# Mutating a nanobody against Veillonella single-stranded DNA-binding protein

The target was the single-stranded DNA-binding protein from Veillonella.

Target sequence: MISQNEVHLAGWLVNDAVVGYTKDNREVAIFTMVTYRDNDREKKEYHRVVSLRNASEIGILKSGEGVHVWGTLHTRTYTTKNGIEKTVTEIVAHNVTMEM

Starting nanobody (both chains numbered sequentially): QVQLVESGGGLVQAGGSLRLSCAASGSAIGLLDMGWYRQAPGKQRELVAVIDSDGDTDYADSVEGRSTISSDNAKNTVYLQLSSLKPEDTAVYYCNAFWTFVVNPDLYLYYWGQGTQVTVSS

Computed backbone of the complex, before any changes:
């Protein structure tokens, strides 16, 4: 079996997208989006989305806009100064499209 | 492009209190992690407090028990409450917003304010 890591999410931005430049001058767009488990508005799932492609186009997206995201899950664990381990998961998008 | 503007600094007597504010543009609170740093003359900038996008906080040992970081997402503002101030707390205090990427930890976004001066007299 070959491992697979593929994500497709359809949901809405919860904040305006942010565009910035990393240390090595790569343009990047970031946003958080919400999906509803079982289409239940009380069962919100929040997802960190990062795109290194089309960042300027993604950066015009505003809070409340609907999007489709195709990408991969990336997870990292780090330890805070107080010794608490935290796990962060983000979706690295290879495609983001607007949904009307 | 996130812009950060600090305010609330000034001259205060030892033992006093100040509340520093950091107003953020671009809906940064709730998306980015936020922090306060300080730099005294001739010293390197050091961490004071952090509040992550989930609201969890962490403090430097030098201010633990004497400081509280908090956020108001509706006002897009982060606060640092300092109490029991000492002359050694004299510094320029900087607000910082950051995102540490999971995909590559050598990549990160950092935004800095211009700083607000805190001076603690005896």
């Amino acid at each position: 079996m070959i491992s697979q890591n593929e994500v497709h999410l359809a949901g809405w931005l919860v904040n305006d997208a942010v565009v910035g430049y990393t240390k090595d001058n790569r343009e990047v767009a970031i946003f958080t989006m919400v999906t509803y488990r079982d289409n239940d508005r009380e069962k919100k799932e929040y997802h960190r989305v990062v795109s290194l492609r089309n960042a300027s186009e993604i950066g015009i997206l505003k809070s409340g806009e609907g999007v489709h995201v195709w990408g991969t899950l990336h997870t990292r664990t780090y330890t805070t100064k107080n010794g608490i381990e935290k796990t962060v998961t983000e979706i690295v998008a290879h495609n983001v499209t607007m949904e009307m | 492009q996130v812009q950060l503007v600090e305010s609330g600094g000034g001259l205060v007597q030892a033992g006093g209190s100040l509340r520093l504010s950091c107003a953020a543009s671009g809906s940064a609170i709730g998306l980015l992690d936020m922090g306060w740093y300080r730099q005294a003359p001739g010293k390197q900038r050091e961490l004071v407090a952090v509040i992550d996008s989930d609201g969890d906080t962490d403090y430097a040992d030098s201010v633990e028990g004497r400081s509280t970081i908090s956020s108001d997402n509706a006002k897009n503002t982060v606060y640092l409450q300092l109490s029991s101030l000492k002359p050694e707390d004299t510094a320029v205090y900087y607000c910082n917003a950051f995102w540490t990427f999971v995909v590559n930890p050598d990549l990160y976004l950092y935004y800095w304010g211009q700083g607000t001066q805190v001076t603690v007299s005896s």

Every structure and outcome here came from computer prediction, and none was measured in a laboratory.

## Val102Ala + Pro105Lys

Against the target, the Val102Ala + Pro105Lys variant was predicted to perform far better than the starting nanobody. In the binder's CDR3 loop, Ala102 kept valine's backbone hydrogen bond to target Glu90 and its packing against target His74, Thr75, Val88 and Glu90, but released target Arg76. Binder Lys105 lay against that arginine, which proline had only grazed. The smaller side chain at 102 may have let the loop settle closer, since binder Thr100 gained a backbone hydrogen bond to target Arg48. Both mutations entered the parent sequence.

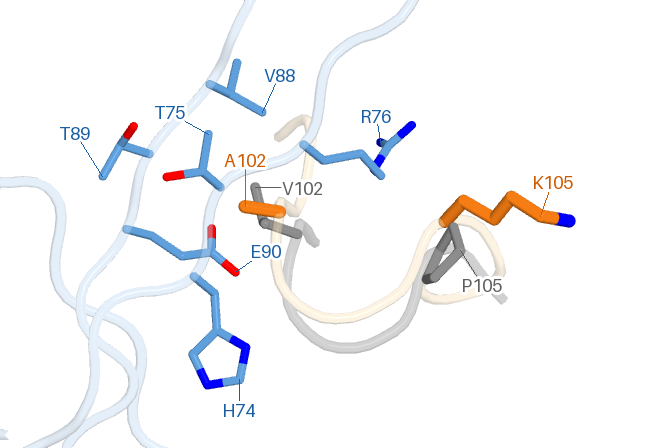
Val102Ala + Pro105Lys near target His74, Arg76 and Glu90, with old side chains gray, new ones orange and target residues blue. Throughout, dashed lines are the polar contacts of just the one model drawn; the text counts only contacts that most of the models share.

## Ser27Arg + Ala102Tyr

Ser27Arg + Ala102Tyr on the binder sent predicted binding far below that of the parent sequence. No reliable bound structure emerged. In the parent, CDR1's Ser27 had touched target Asn15, and Ala102 had nestled against the target strands carrying His74 and Glu90. Tyrosine may have been too bulky there, though the arginine could also have contributed. Both were discarded.

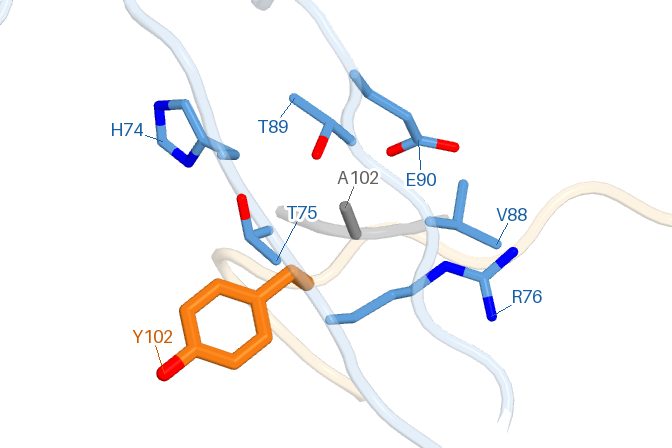
Ala102Tyr beside target His74, Thr75, Val88 and Glu90.

## Asp58Glu + Leu109Val

The binder was altered by Asp58Glu + Leu109Val, and its modelled grip loosened. In CDR2, the longer Glu58 kept a hydrogen bond to target Asn82 and also reached target Thr80 and Ile84. In CDR3, Val109 still met target Gly20 but lost leucine's contact with target Ile30, as did binder Leu31. The lost hydrophobic packing may have outweighed the added contacts, and the parent sequence stood.

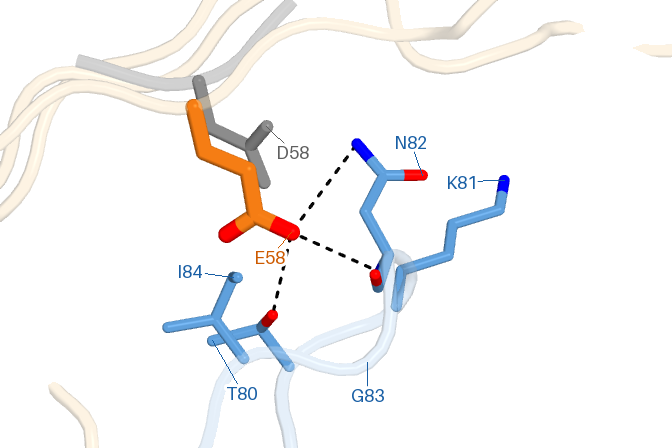
Asp58Glu near target Thr80, Asn82 and Ile84.

## Trp99His + Thr100Ile

The Trp99His + Thr100Ile variant was predicted to perform far worse than the parent sequence. Binder Trp99 had covered target Ile30, Arg48 and Val50 while hydrogen-bonding to target Glu90. Histidine formed hydrogen bonds to Arg48 and Glu90, but its smaller ring packed only against Ile30. Binder Ile100 switched its backbone hydrogen bond from target Arg48 to Arg76, and binder Val103 lost its bond to Glu90. CDR3 appeared to have shifted, and the pair was dropped.

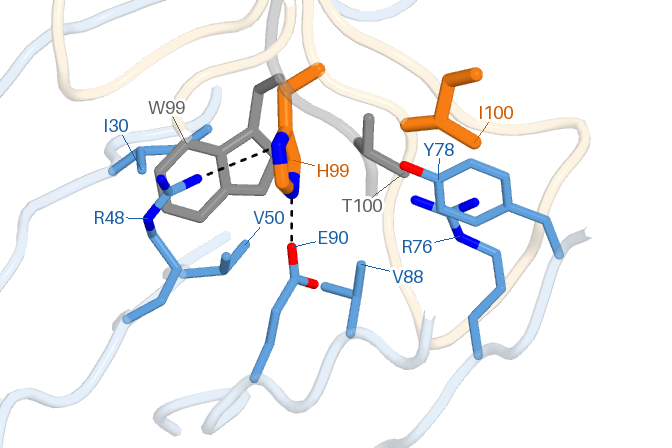
Trp99His + Thr100Ile among target Ile30, Arg48, Val50, Arg76 and Glu90.

## Leu107His + Leu109Ala

With Leu107His + Leu109Ala on the binder, predicted binding fell far below the parent sequence. Leu107 had rested against target Thr22, whereas histidine found no lasting partner. Ala109 only skimmed the target, giving up leucine's packing against target Gly20 and Ile30. Binder Val103 also lost its hold on target Glu90 and Val92, suggesting that this end of CDR3 helped support the rest. Neither mutation was kept.

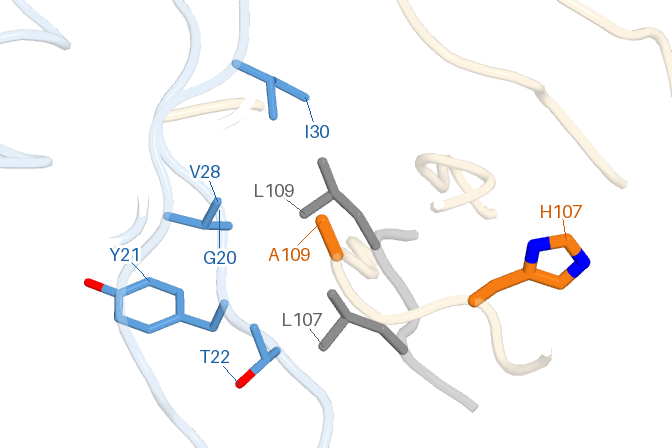
Leu107His + Leu109Ala near target Gly20, Thr22 and Ile30.

## Val103Phe + Tyr108Asn

Val103Phe + Tyr108Asn tightened the binder's modelled grip. Phe103 preserved valine's contacts with target His74 and Val92 and its backbone hydrogen bond to target Glu90, while extending to target Leu52. Binder residue 108 hardly met the target as either tyrosine or asparagine. Fuller coverage of a hydrophobic patch was thus the likelier explanation, and the gain came despite a lost salt bridge between binder Asp56 and target Lys86. The variant became the parent sequence.

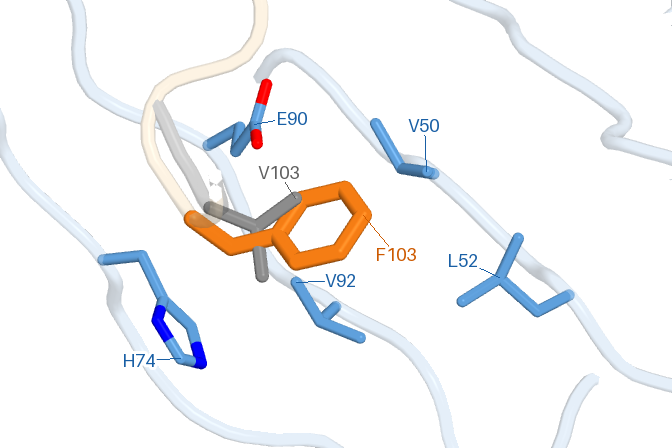
Val103Phe beside target Leu52, His74, Glu90 and Val92.

## Gly30Asp + Asp106Ser

Against the target, the Gly30Asp + Asp106Ser variant was expected to perform worse than the parent sequence. In CDR1, Asp30 merely brushed target Asn15, as glycine had. In CDR3, Ser106 made a backbone hydrogen bond to target Lys23 where aspartate had lacked a stable contact, and binder Asp56 regained its salt bridge. These contacts did not explain the decline, and the variant was set aside.

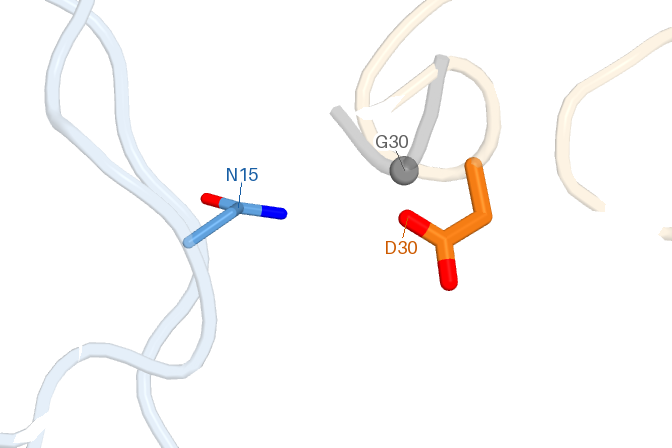
Gly30Asp next to target Asn15.

## Trp99Glu + Tyr111Phe

Trp99Glu + Tyr111Phe on the binder brought predicted binding far down from the parent sequence. Glu99 formed a salt bridge with target Arg48, but abandoned tryptophan's hydrophobic packing and placed a negative charge near target Glu90. Binder Phe111 leaned on target Gly20, which tyrosine had only grazed. The salt bridge was probably poor compensation for the missing ring and the repulsion. The parent sequence was retained.

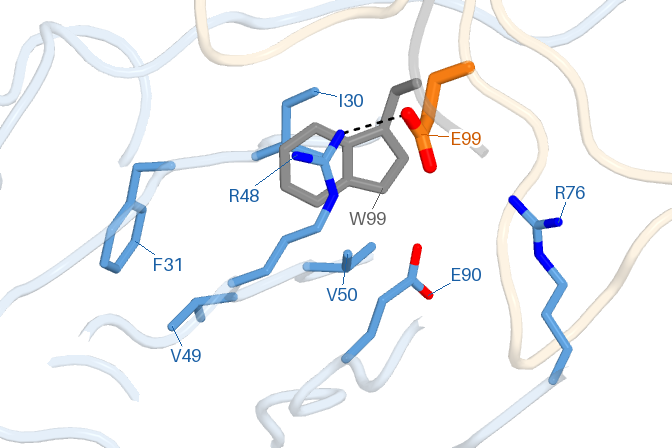
Trp99Glu among target Ile30, Arg48, Val50 and Glu90.

## Ser27Leu + Tyr59Val

The binder was altered by Ser27Leu + Tyr59Val, and its modelled grip stayed about the same. Leu27 traded serine's contact with target Asp16 for a faint one with target Val18. In CDR2, Val59 kept tyrosine's hydrogen bond to target Asn82, which ran through the backbone and so needed no particular side chain. Both positions seemed tolerant, but neither mutation was adopted.

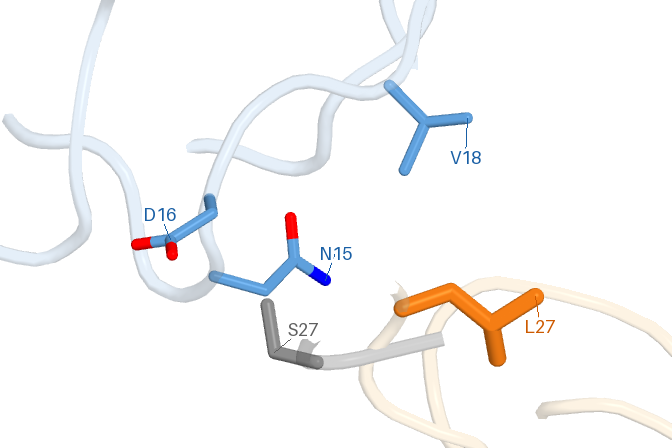
Ser27Leu near target Asn15, Asp16 and Val18.

## Leu32Phe + Phe103Arg

The Leu32Phe + Phe103Arg variant was predicted to perform far worse than the parent sequence. In CDR1, Phe32 made fuller contact than leucine, meeting target Val18 and Ile30. Binder Arg103 stayed against target His74 and Val92, but lost target Leu52 and the backbone hydrogen bond to Glu90. A charged group plausibly suited this hydrophobic patch poorly. The pair was rejected.

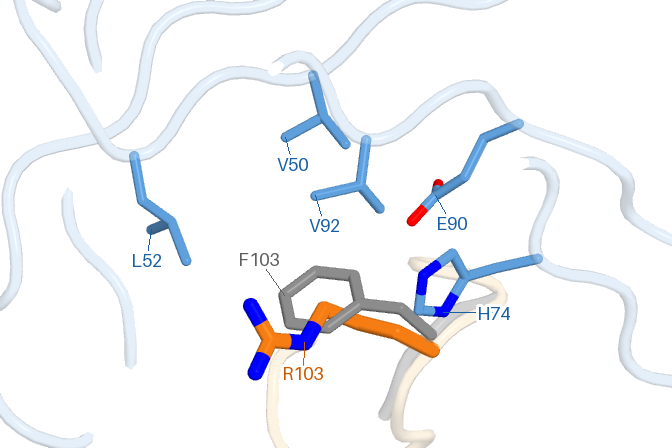
Phe103Arg beside target Leu52, His74, Glu90 and Val92.

## Thr100Ile + Leu107Asn

Thr100Ile + Leu107Asn on the binder raised predicted binding above the parent sequence. Ile100 kept threonine's backbone hydrogen bond to target Arg48 and its contact with Tyr78, and added nonpolar packing against target Val88. Binder Leu107 had by now only skirted target Thr22, whereas asparagine rested against it and hydrogen-bonded to the backbone of target Lys23. Both mutations were carried forward. The result suggested that Thr100Ile had fared badly earlier because of its partner, Trp99His.

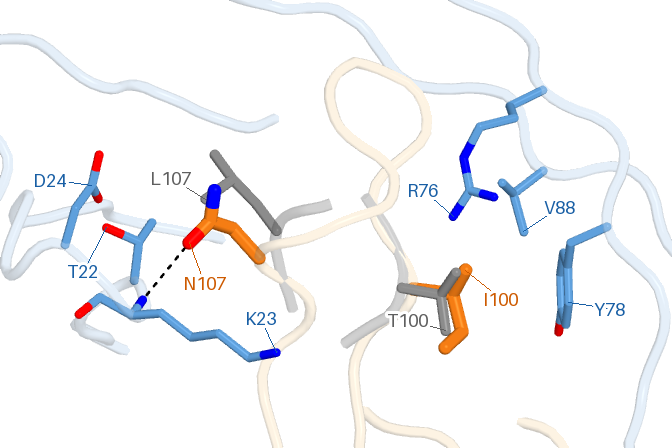
Thr100Ile + Leu107Asn near target Thr22, Lys23, Tyr78 and Val88.

## Ala102Arg + Phe103Lys

Ala102Arg + Phe103Lys greatly loosened the binder's modelled grip. The prediction settled on no dependable complex. Both original residues had made backbone hydrogen bonds to target Glu90, and binder Phe103 had covered target Val50, Leu52 and Val92. Long, charged side chains probably fitted neither the snug site at 102 nor the hydrophobic one at 103. The parent sequence was unchanged.

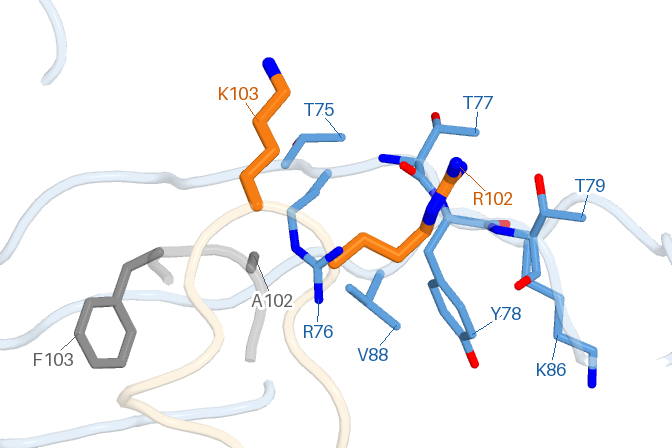
Ala102Arg + Phe103Lys laid onto the parent's pose, near target Thr75, Arg76, Tyr78 and Val88.

## Ser53Thr + Asn107Ser

Against the target, the Ser53Thr + Asn107Ser variant was predicted to outperform the parent sequence. Position 53 in CDR2 had no persistent target contact before or after. Binder Ser107 preserved asparagine's interactions with target Thr22 and the Lys23 backbone, and also packed against Lys23. Nearby, binder Asn108 gained a hydrogen bond to target Arg76, and binder Leu109 returned to target Ile30. The shorter serine may have let this stretch sit closer. Both mutations joined the parent sequence.

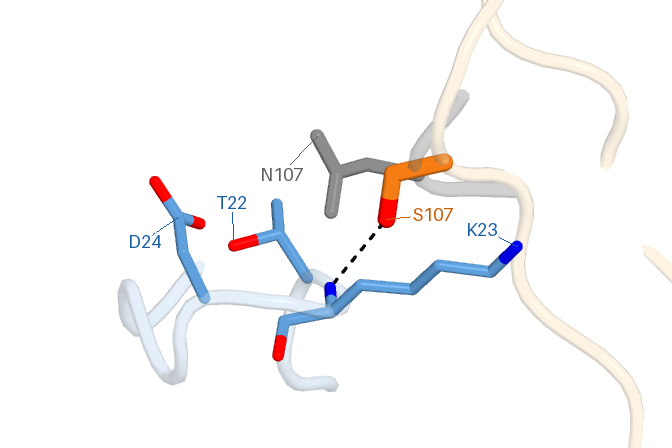
Asn107Ser beside target Thr22, Lys23 and Asp24.

## Trp99Asn + Phe101Val

With Trp99Asn + Phe101Val on the binder, predicted binding dropped far below the parent sequence. No trustworthy binding arrangement was found. The two aromatic rings had together covered target Val28, Ile30, Arg48 and Val50, so shrinking both likely removed much of the hydrophobic core of the interface. The variant was discarded.

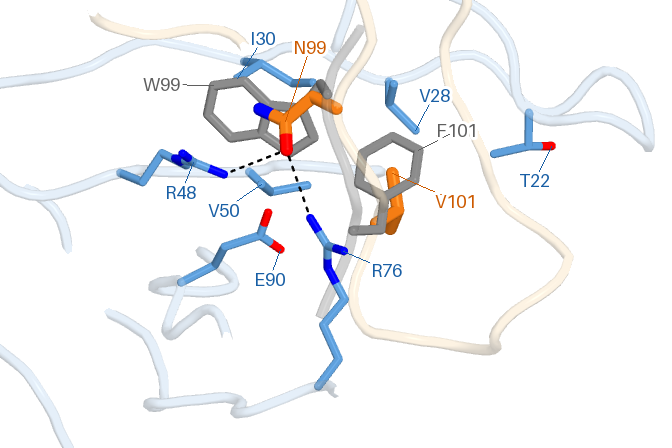
Trp99Asn + Phe101Val near target Val28, Ile30, Arg48 and Val50.

## Phe101Ile + Asn104Gln

The binder was altered by Phe101Ile + Asn104Gln, and its modelled grip weakened. Ile101 kept the backbone hydrogen bond to target Arg76 but lost phenylalanine's packing against target Val28, Val50 and Glu90. Binder Gln104 hydrogen-bonded to target Asp24, whereas asparagine had only brushed Arg76. Hydrophobicity alone seemed insufficient at 101 without the ring's reach. Neither mutation was retained.

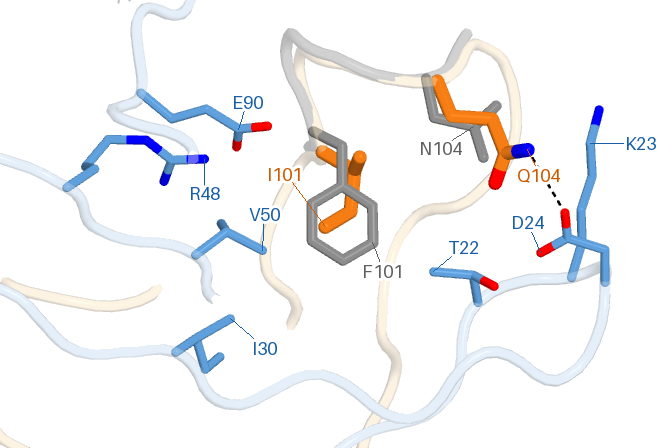
Phe101Ile + Asn104Gln near target Asp24, Val50 and Glu90.

## Trp99His + Lys105Pro

The Trp99His + Lys105Pro variant was expected to perform worse than the parent sequence. Binder His99 touched target Ile30 and hydrogen-bonded to Arg48, but lost tryptophan's contact with target Val50 and its bond to Glu90. Binder Pro105 lay against target Arg76 just as lysine had, which pointed to position 99 as the likelier cause. The parent sequence stood.

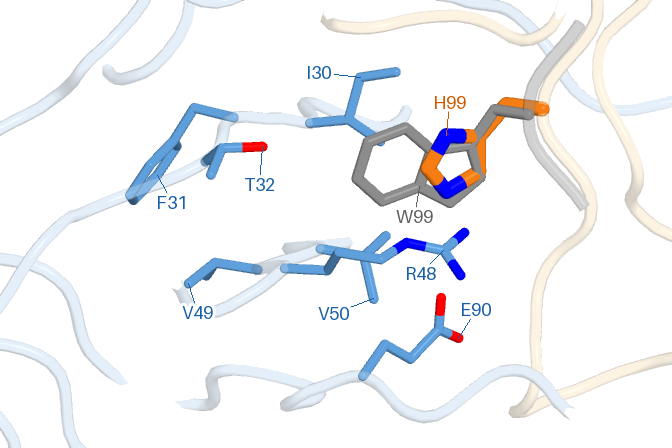
Trp99His among target Ile30, Arg48, Val50 and Glu90.

## The resulting design

The best design carried Ser53Thr + Thr100Ile + Val102Ala + Val103Phe + Pro105Lys + Leu107Ser + Tyr108Asn. It was predicted to bind far better than the starting nanobody, with a confidently modelled interface.

Final sequence: QVQLVESGGGLVQAGGSLRLSCAASGSAIGLLDMGWYRQAPGKQRELVAVIDTDGDTDYADSVEGRSTISSDNAKNTVYLQLSSLKPEDTAVYYCNAFWIFAFNKDSNLYYWGQGTQVTVSS

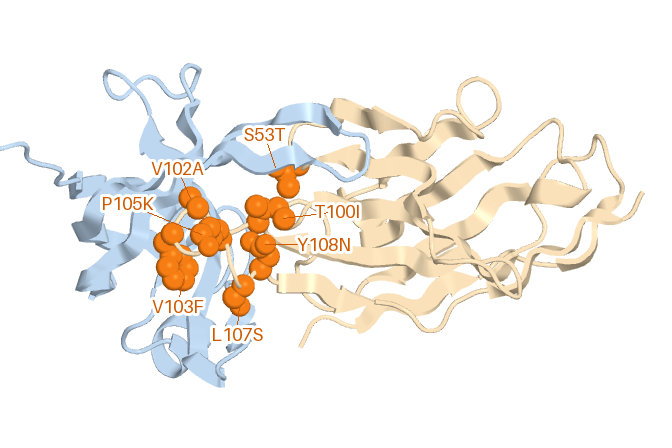
The whole final complex, with the target pale blue, the binder pale orange and side chains that differ from the start as orange spheres.

## What the predictions favored

The binder's CDR3 carried most of the interface, though paired mutations left each residue's contribution an inference. The predictions favored large aromatics over the target's hydrophobic strands: binder Trp99 against target Ile30, Arg48 and Val50, binder Phe101 against target Val28 and Val50, and binder Phe103 against target Val50, Leu52, His74 and Val92. Between them, they favored nonpolar Ile100 against target Tyr78 and Val88, and a small Ala102, with the backbone of binder residues 100 to 103 hydrogen-bonded to target Arg48, Arg76 and Glu90.

Farther along the binder's loop, a small polar residue at 107 suited target Thr22 and Lys23, and Leu109 reached target Ile30. Outside it, binder Leu31 lay against target Val18 and Ile30, binder Asp52 paired with target Lys86, and binder Asp58 bonded to target Asn82.

The predictions disfavored variants with smaller side chains at binder positions 99, 101 or 109, bulk at 102, positive charge at 103, or negative charge at 99 beside target Glu90. New polar contacts did not rescue variants that gave up the central hydrophobic packing.